The target is an Hpt domain-containing protein from Pleionea.

Target sequence: MKEKILELKELLGDDFGILVEAYDVDNRKVLIDVEKHLSNQDAQQVANSIHSIKGASANLGAVELTQLCQAMEQSARGGDLSGAEEQLVTIKQLFEEAVTILKSV

Starting nanobody, numbered sequentially along the chain: QVQLVESGGGLVQPGGSLRLSCAASGSDLRFIFVGWYRQAPGEQRESVASMDSDGSTRYADSVKGRFTISRDNAKNTVALQMNSLKPEDTAVYYCHAFIRSEHGSGLYWGQGTQVTVSS

A model of the two together, with the target as the first chain:
């Protein structure tokens, strides 16, 4: 993750801070949506929301976060939300780690 | 899958104007961040202008007052109006965007459009 982020920072220059804020703010809103959809037992909306986080995180090289988002998405697409609450706890932790890395460079 | 396509490049005399456009293909898209970058032969790609999701803009010092970035959310397009063009503006111009959608989110580059400023 860190090497890809340093390349982006060099390319984007002063715009890098805008990218970091966009990732943080928008994905944080999406995580709130995932919680809402999970509380409503809406498996398709859980899958749709987590897919967005997966895509954004993959482009930054957040491999573990991407993999866990993919696993949750696949289960939710099949209508299976068992274990989704535990997955979401870990996804939030990995998301905070990714944001910390983005802000540390 | 999202694709960015630039258009509007070409050959123009010094002092002339061009308008570049960057179109995102797909439905239910939102531009979170978009920027115009350029690369002249033998040089590294450099930032020209950018816009964030709330419409705040930034410009390289070399283009301030001459270039204007704008966005049309209804058409999923971003434009770069280039006025008072100089030979030094000759480059391939690329758009780069962070785009969010339910079907494909992330960072995308266009293929570029050539701008040549020559008498």
């Amino acid at each position: 993750m860190k090497e890809k982020i340093l390349e982006l920072k060099e390319l984007l220059g002063d715009d890098f801070g805008i990218l970091v804020e966009a990732y943080d703010v928008d994905n944080r809103k999406v995580l709130i949506d995932v919680e809402k959809h999970l509380s409503n037992q809406d498996a398709q909306q859980v899958a749709n929301s987590i897919h967005s986080i997966k895509g954004a995180s993959a482009n930054l090289g957040a491999v573990e976060l991407t993999q866990l988002c993919q696993a949750m998405e696949q289960s939710a697409r099949g209508g299976d939300l068992s274990g989704a609450e535990e997955q979401l706890v870990t996804i939030k932790q990995l998301f905070e780690e990714a944001v910390t890395i983005l802000k540390s460079v | 899958q999202v694709q960015l396509v630039e258009s509007g490049g070409g050959l123009v005399q010094p002092g002339g104007s061009l308008r570049l456009s960057c179109a995102a293909s797909g439905s239910d898209l939102r531009f979170i961040f978009v920027g115009w970058y350029r690369q002249a032969p033998g040089e590294q790609r450099e930032s020209v202008a950018s816009m964030d999701s709330d419409g705040s803009t930034r410009y390289a010092d070399s283009v301030k007052g001459r270039f204007t970035i704008s966005r049309d959310n209804a058409k999923n397009t971003v434009a770069l109006q280039m006025n008072s063009l100089k030979p030094e503006d000759t480059a391939v111009y690329y758009c780069h965007a962070f785009i969010r959608s339910e079907h494909g989110s992330g960072l995308y580059w266009g293929q570029g459009t050539q701008v040549t400023v020559s008498s």

All structures and changes in binding described here are computed predictions, not measurements.

## Variant 1: F33I, S50A and G106E

In the binder, F33 in CDR1 rests against target D15 and I18, S50 in CDR2 hydrogen-bonds to D15, and G106 in CDR3 grazes target G55 and N59. What happens when F33I, S50A and G106E come together?

Result: The variant ranks lower than the start, and its position on the target is uncertain. Alanine cannot make serine's hydrogen bond, but any of the swaps could be responsible.

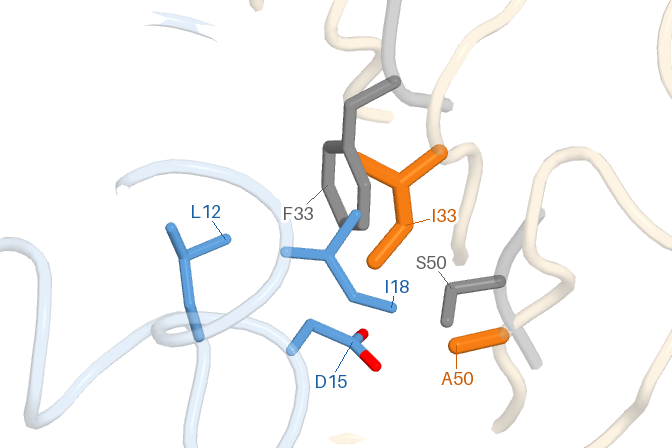
F33I and S50A near target L12, D15 and I18, with old side chains in gray, new ones in orange and target residues in blue. Only one of the repeated predictions is pictured each time, with dashes for its possible hydrogen bonds; the description keeps to bonds found in a majority of the models.

## Variant 2: G104S

Binder G104 in CDR3 only brushes target H51. Does G104S, which adds a small polar side chain, make a difference?

Result: The swap is predicted to be beneficial, and this variant becomes the running best. S104 lightly touches target H51 and S52. Elsewhere, binder F33 gains target L19 and binder Y37 settles against target D15, while binder R45 loses target L11. Serine is less flexible than glycine and may steady the loop.

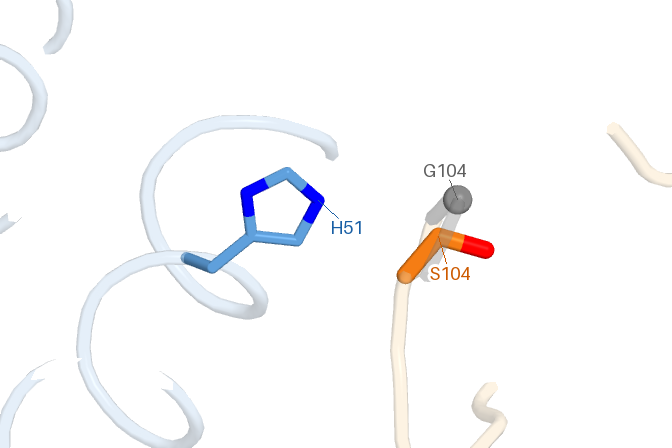
G104S beside target H51.

## Variant 3: G106K

In the running best, binder G106 makes only glancing contact with target N59. How does G106K fare, with its long, positively charged side chain?

Result: It ranks far lower, with no reliable binding arrangement. As the binder currently sits, there may be too little room for lysine, or the loop may need glycine's flexibility.

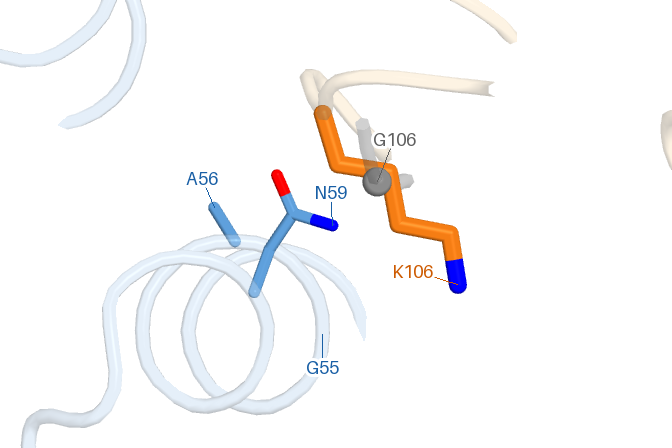
G106K near target G55, A56 and N59.

## Variant 4: S105T

Binder S105 in CDR3 hydrogen-bonds to the backbone of target S52. S105T keeps the hydroxyl and adds a methyl group. Does that matter?

Result: The variant ranks lower. T105 hydrogen-bonds to target S52, lies against it, and forms a backbone-to-backbone hydrogen bond with target A56. These contacts do not explain the decline, though a branched side chain may suit the loop less well.

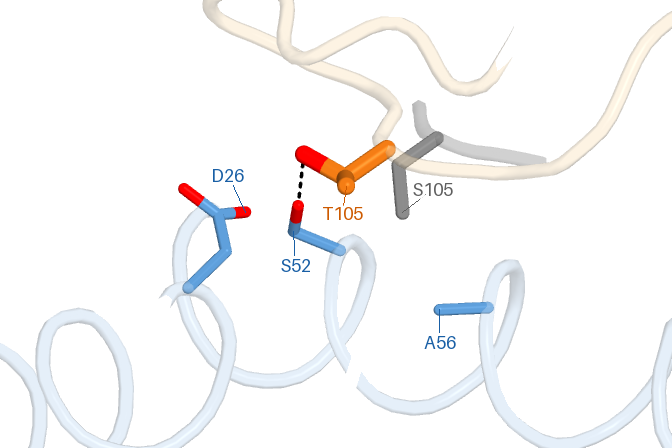
S105T among target D26, S52 and A56.

## Variant 5: R100I

Binder R100 in CDR3 lies along target D26 and V30, forms a salt bridge with D26, and hydrogen-bonds to target N27 and S52. Can the hydrophobic side chain of R100I stand in for it?

Result: The swap is predicted to be strongly deleterious, and the binder cannot be placed with confidence. Isoleucine has neither charge nor side-chain hydrogen-bond donors, so it probably leaves this largely polar patch without a partner.

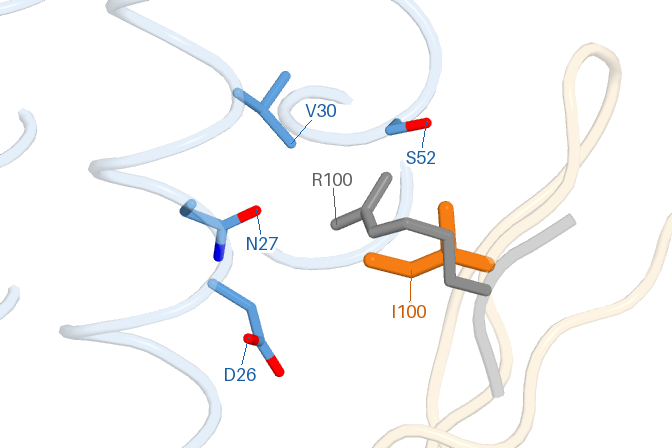
R100I facing target D26, N27, V30 and S52.

## Variant 6: F98S

The ring of binder F98, in CDR3, nestles against target L19, A22, Y23 and A56. What follows when F98S makes this residue small and polar?

Result: The design ranks far lower and has no dependable docked structure. Serine likely leaves a gap over a hydrophobic surface that needs a sizeable nonpolar side chain.

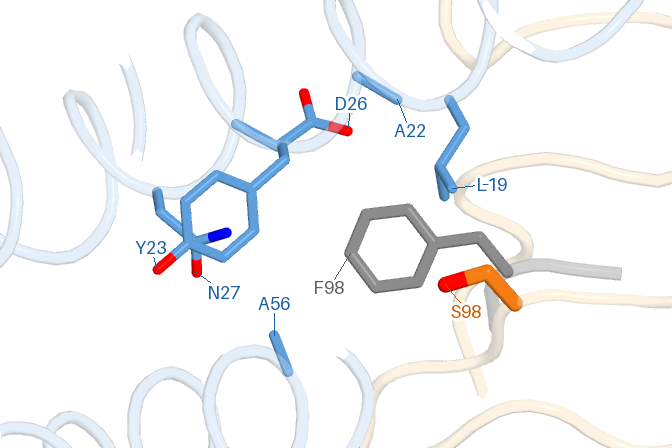
F98S near target L19, A22, Y23 and A56.

## Variant 7: S50Y, H96I and F98P

Binder S50 hydrogen-bonds to target D15, binder H96 in CDR3 leans on target L12, and binder F98 covers the patch around target L19. What do S50Y, H96I and F98P do together?

Result: This combination ranks far below the running best, with no clear placement on the target. Proline removes the ring and restricts the backbone, while tyrosine may crowd D15, but their effects cannot be separated from that of H96I.

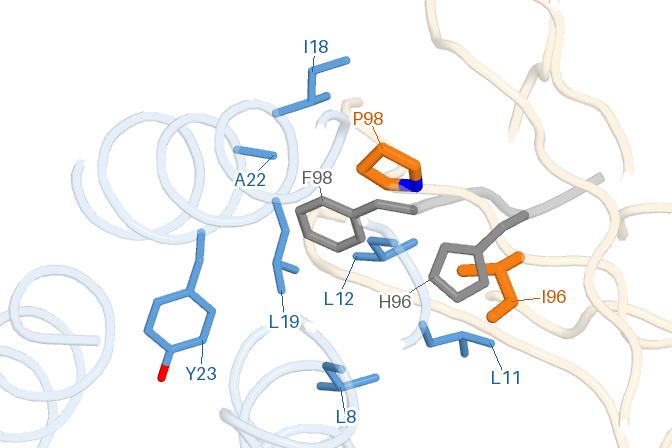
F98P and H96I near target L12, I18, L19, A22 and Y23.

## Variant 8: F33L

Binder F33 now contacts target D15, I18 and L19. F33L keeps the position hydrophobic but gives up the ring. Is leucine enough?

Result: The swap is predicted to be deleterious, and the docking is uncertain. With the rest of the binder unchanged, the smaller side chain may not fill the space the ring occupies.

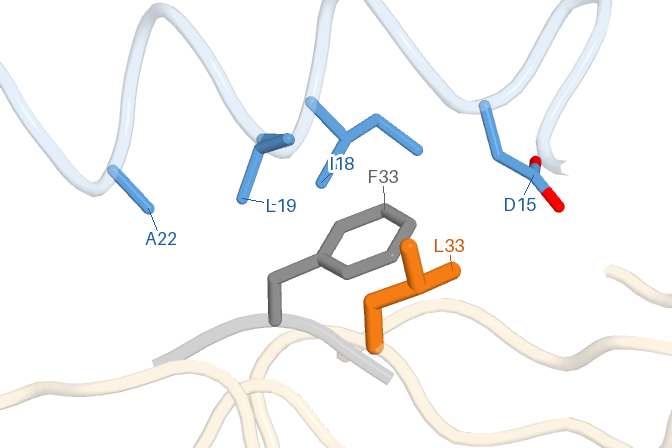
F33L beside target D15, I18 and L19.

## Variant 9: S50K, S104V and S105N

Binder S50 hydrogen-bonds to target D15, binder S104 skims target H51 and S52, and binder S105 bonds to the S52 backbone. How does the design respond to S50K, S104V and S105N?

Result: It ranks far lower, and no trustworthy complex emerges. Each swap trades a small hydroxyl side chain for something larger, which could disturb close polar contacts. Which swap matters most is unknown.

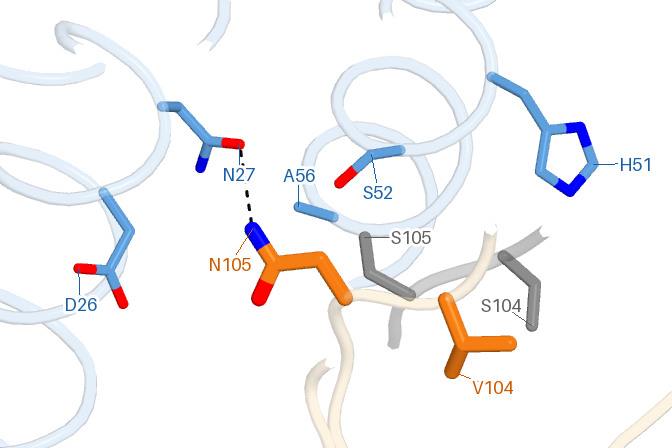
S105N and S104V near target D26, N27, H51 and S52.

## Variant 10: G106Y

Binder G106 still sits at the edge of target N59. Could the aromatic ring of G106Y make use of that surface?

Result: The prediction is strongly deleterious, with the binder's placement unresolved. Together with G106K, this suggests that the present arrangement has trouble taking a large side chain here.

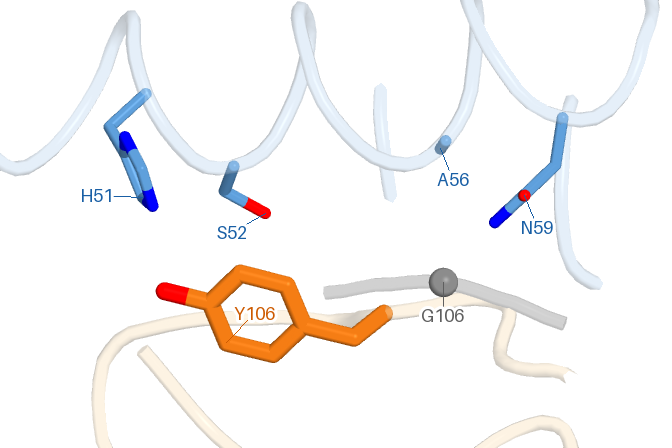
G106Y near target H51, S52, A56 and N59.

## Variant 11: S105V

Binder S105 has its hydrogen bond to the backbone of target S52. What does S105V do, offering threonine's shape without a hydroxyl?

Result: The variant ranks far lower and lacks a credible binding position. Since threonine costs less than valine, the hydroxyl probably matters, and branching may carry a penalty of its own.

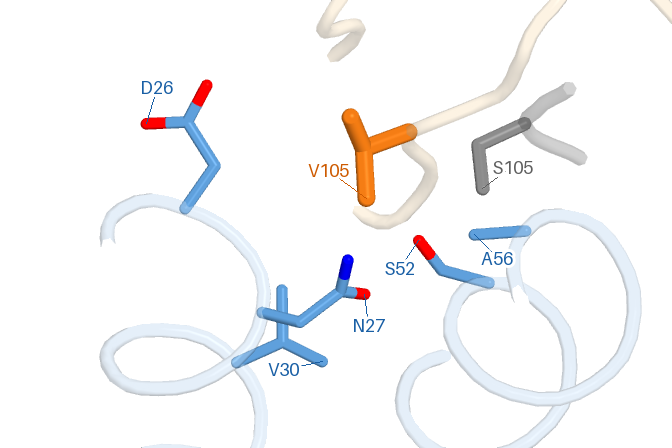
S105V near target D26, N27, S52 and A56.

## Variant 12: F33L, F98L and G106K

Binder F33 touches target D15, I18 and L19, binder F98 covers target L19, A22, Y23 and A56, and binder G106 grazes target N59. What comes of combining F33L, F98L and G106K?

Result: The variant ranks far higher and becomes the running best. The binder shifts on the target: L33 meets target D15 and I18, L98 meets target I18 and L19, and K106 lies against target G55 and N59. Binder Y37 gains target L11, and binder S104 hydrogen-bonds to target N27 and presses against S52. Binder R30 loses its salt bridge to target D26, and binder I32 leaves target A22 and D26.

F33L and G106K each rank lower alone, so the effect depends on context. Perhaps the smaller leucines allow a new seating with room for lysine. F98L is not tested alone, so no single swap can take the credit.

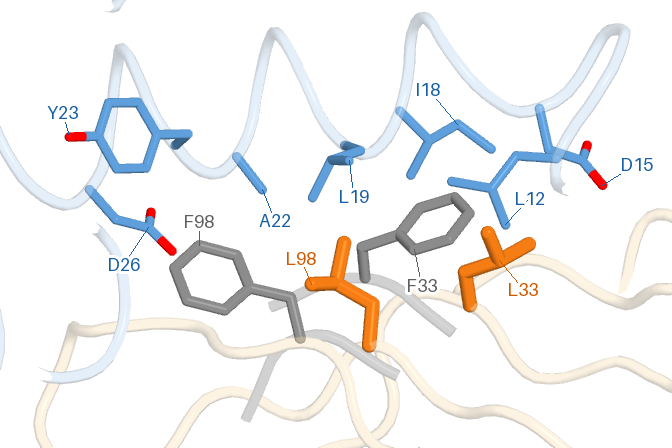
F98L and F33L near target D15, I18, L19, A22 and Y23.

## Variant 13: R100I, S104W and S105R

In the shifted complex, binder R100 forms a salt bridge with target D26, and binder S105 hydrogen-bonds to the same aspartate. Binder S104 bonds to target N27 and the S52 backbone. How do R100I, S104W and S105R compare?

Result: Together they are predicted to be strongly deleterious. I100 merely touches target D26, W104 rests on target H51, and R105 lies along target D26 and V30 while hydrogen-bonding to S52. Binder L98, H103 and K106 gain contacts with target A22, N48 and A56, respectively. The added packing apparently cannot make up for the lost polar bonds, though the blame cannot be assigned to one swap.

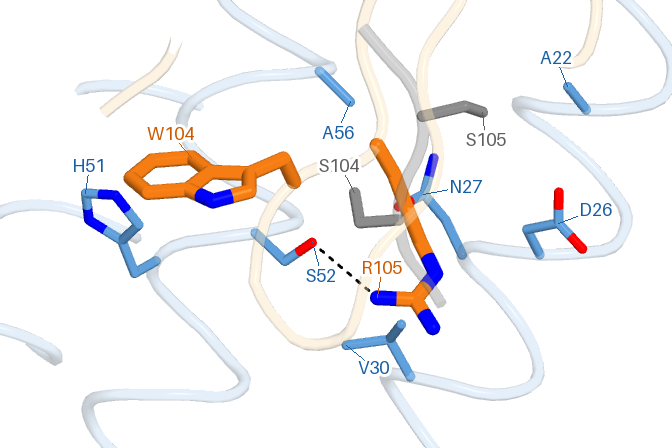
S105R and S104W near target D26, N27, V30, H51 and S52.

## Variant 14: K106R

Binder K106 lies across target G55 and N59. K106R keeps the positive charge but changes the side chain's tip. Does the target distinguish them?

Result: The swap is predicted to be neutral, and the running best keeps lysine. R106 touches target G55 but not N59, and binder S104 loses its hydrogen bond to target N27. Either long, basic side chain seems acceptable in this arrangement.

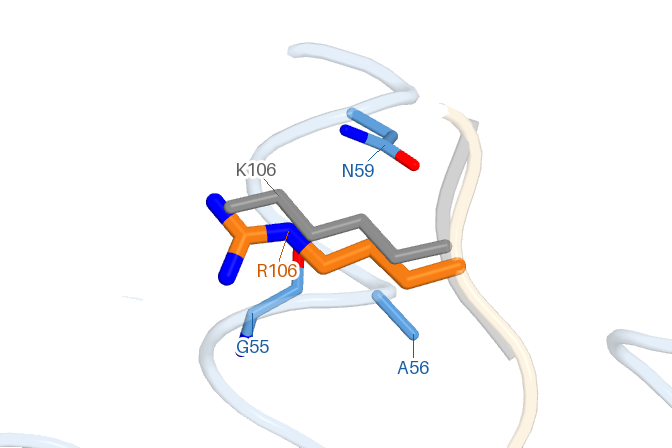
K106R near target G55, A56 and N59.

## Variant 15: L33I

Binder L33 sits against target D15 and I18. What is the effect of L33I, which keeps the size and moves the branch closer to the backbone?

Result: Isoleucine ranks lower. It touches the same target residues, so the contacts offer no explanation. Its shape may simply fit less comfortably.

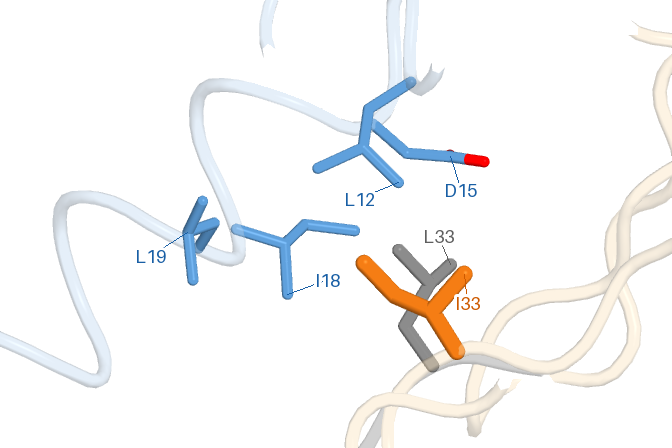
L33I near target D15, I18 and L19.

## Variant 16: L107H

Binder L107 in CDR3 hydrogen-bonds through its backbone to target N59. What does L107H change by bringing in a polar ring?

Result: The variant ranks higher and becomes the running best. H107 keeps the backbone bond, adds a hydrogen bond to the backbone of target N59, and fits against target L8 and L19. Binder S104 loses its bond to target N27, and binder W109 loses contact with target L8. Histidine probably suits this spot because it can both cover leucines and satisfy a polar backbone group.

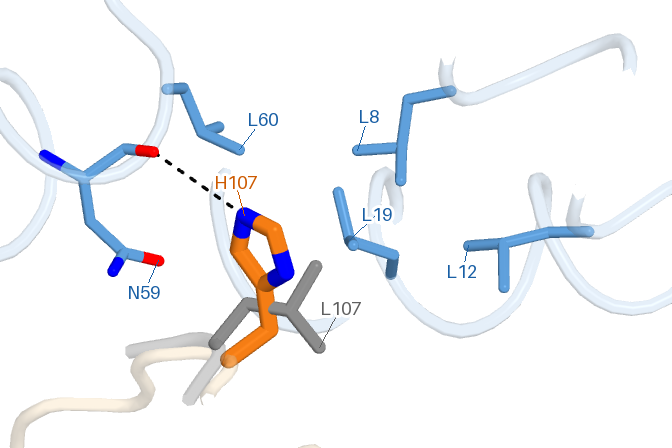
L107H among target L8, L19, N59 and L60.

## What the target wants

The best design overall is variant 16, which carries F33L, F98L, G104S, G106K and L107H. It ranks far higher than the start, and its interface is predicted with confidence.

Final sequence: QVQLVESGGGLVQPGGSLRLSCAASGSDLRFILVGWYRQAPGEQRESVASMDSDGSTRYADSVKGRFTISRDNAKNTVALQMNSLKPEDTAVYYCHALIRSEHSSKHYWGQGTQVTVSS

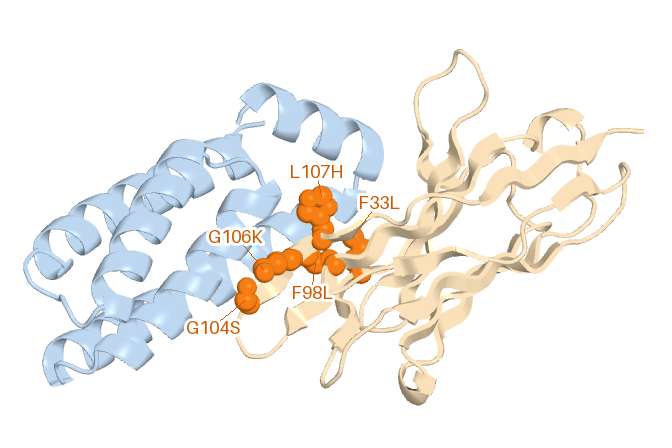
The whole final complex, with the target in pale blue, the binder in pale orange and side chains that differ from the start as orange spheres.

The predictions favor covering the target's helical hydrophobic surface at L8, L11, L12, I18 and L19. Binder L33, L98 and H107 do this alongside H96 and framework residues Y37, R45 and W109. The leucines at 33 and 98 are favored as a set with K106, which lies against target G55 and N59 and can be exchanged for arginine. H107 also supplies hydrogen bonds to N59.

Around this surface, the predictions favor polar partners for the target's aspartates. Binder R100 and S105 engage target D26, binder S50 bonds to target D15, and binder R58 in CDR2 forms salt bridges with target D14 and D15. A small serine at binder position 104 suits target S52.

The predictions disfavor isoleucine at binder positions 33 and 100, serine at 98, and branched side chains at 105. They also disfavor lysine or tyrosine at 106 as a lone swap while both phenylalanines remain. Combinations that replace S50 all rank lower, although that position is never tested alone.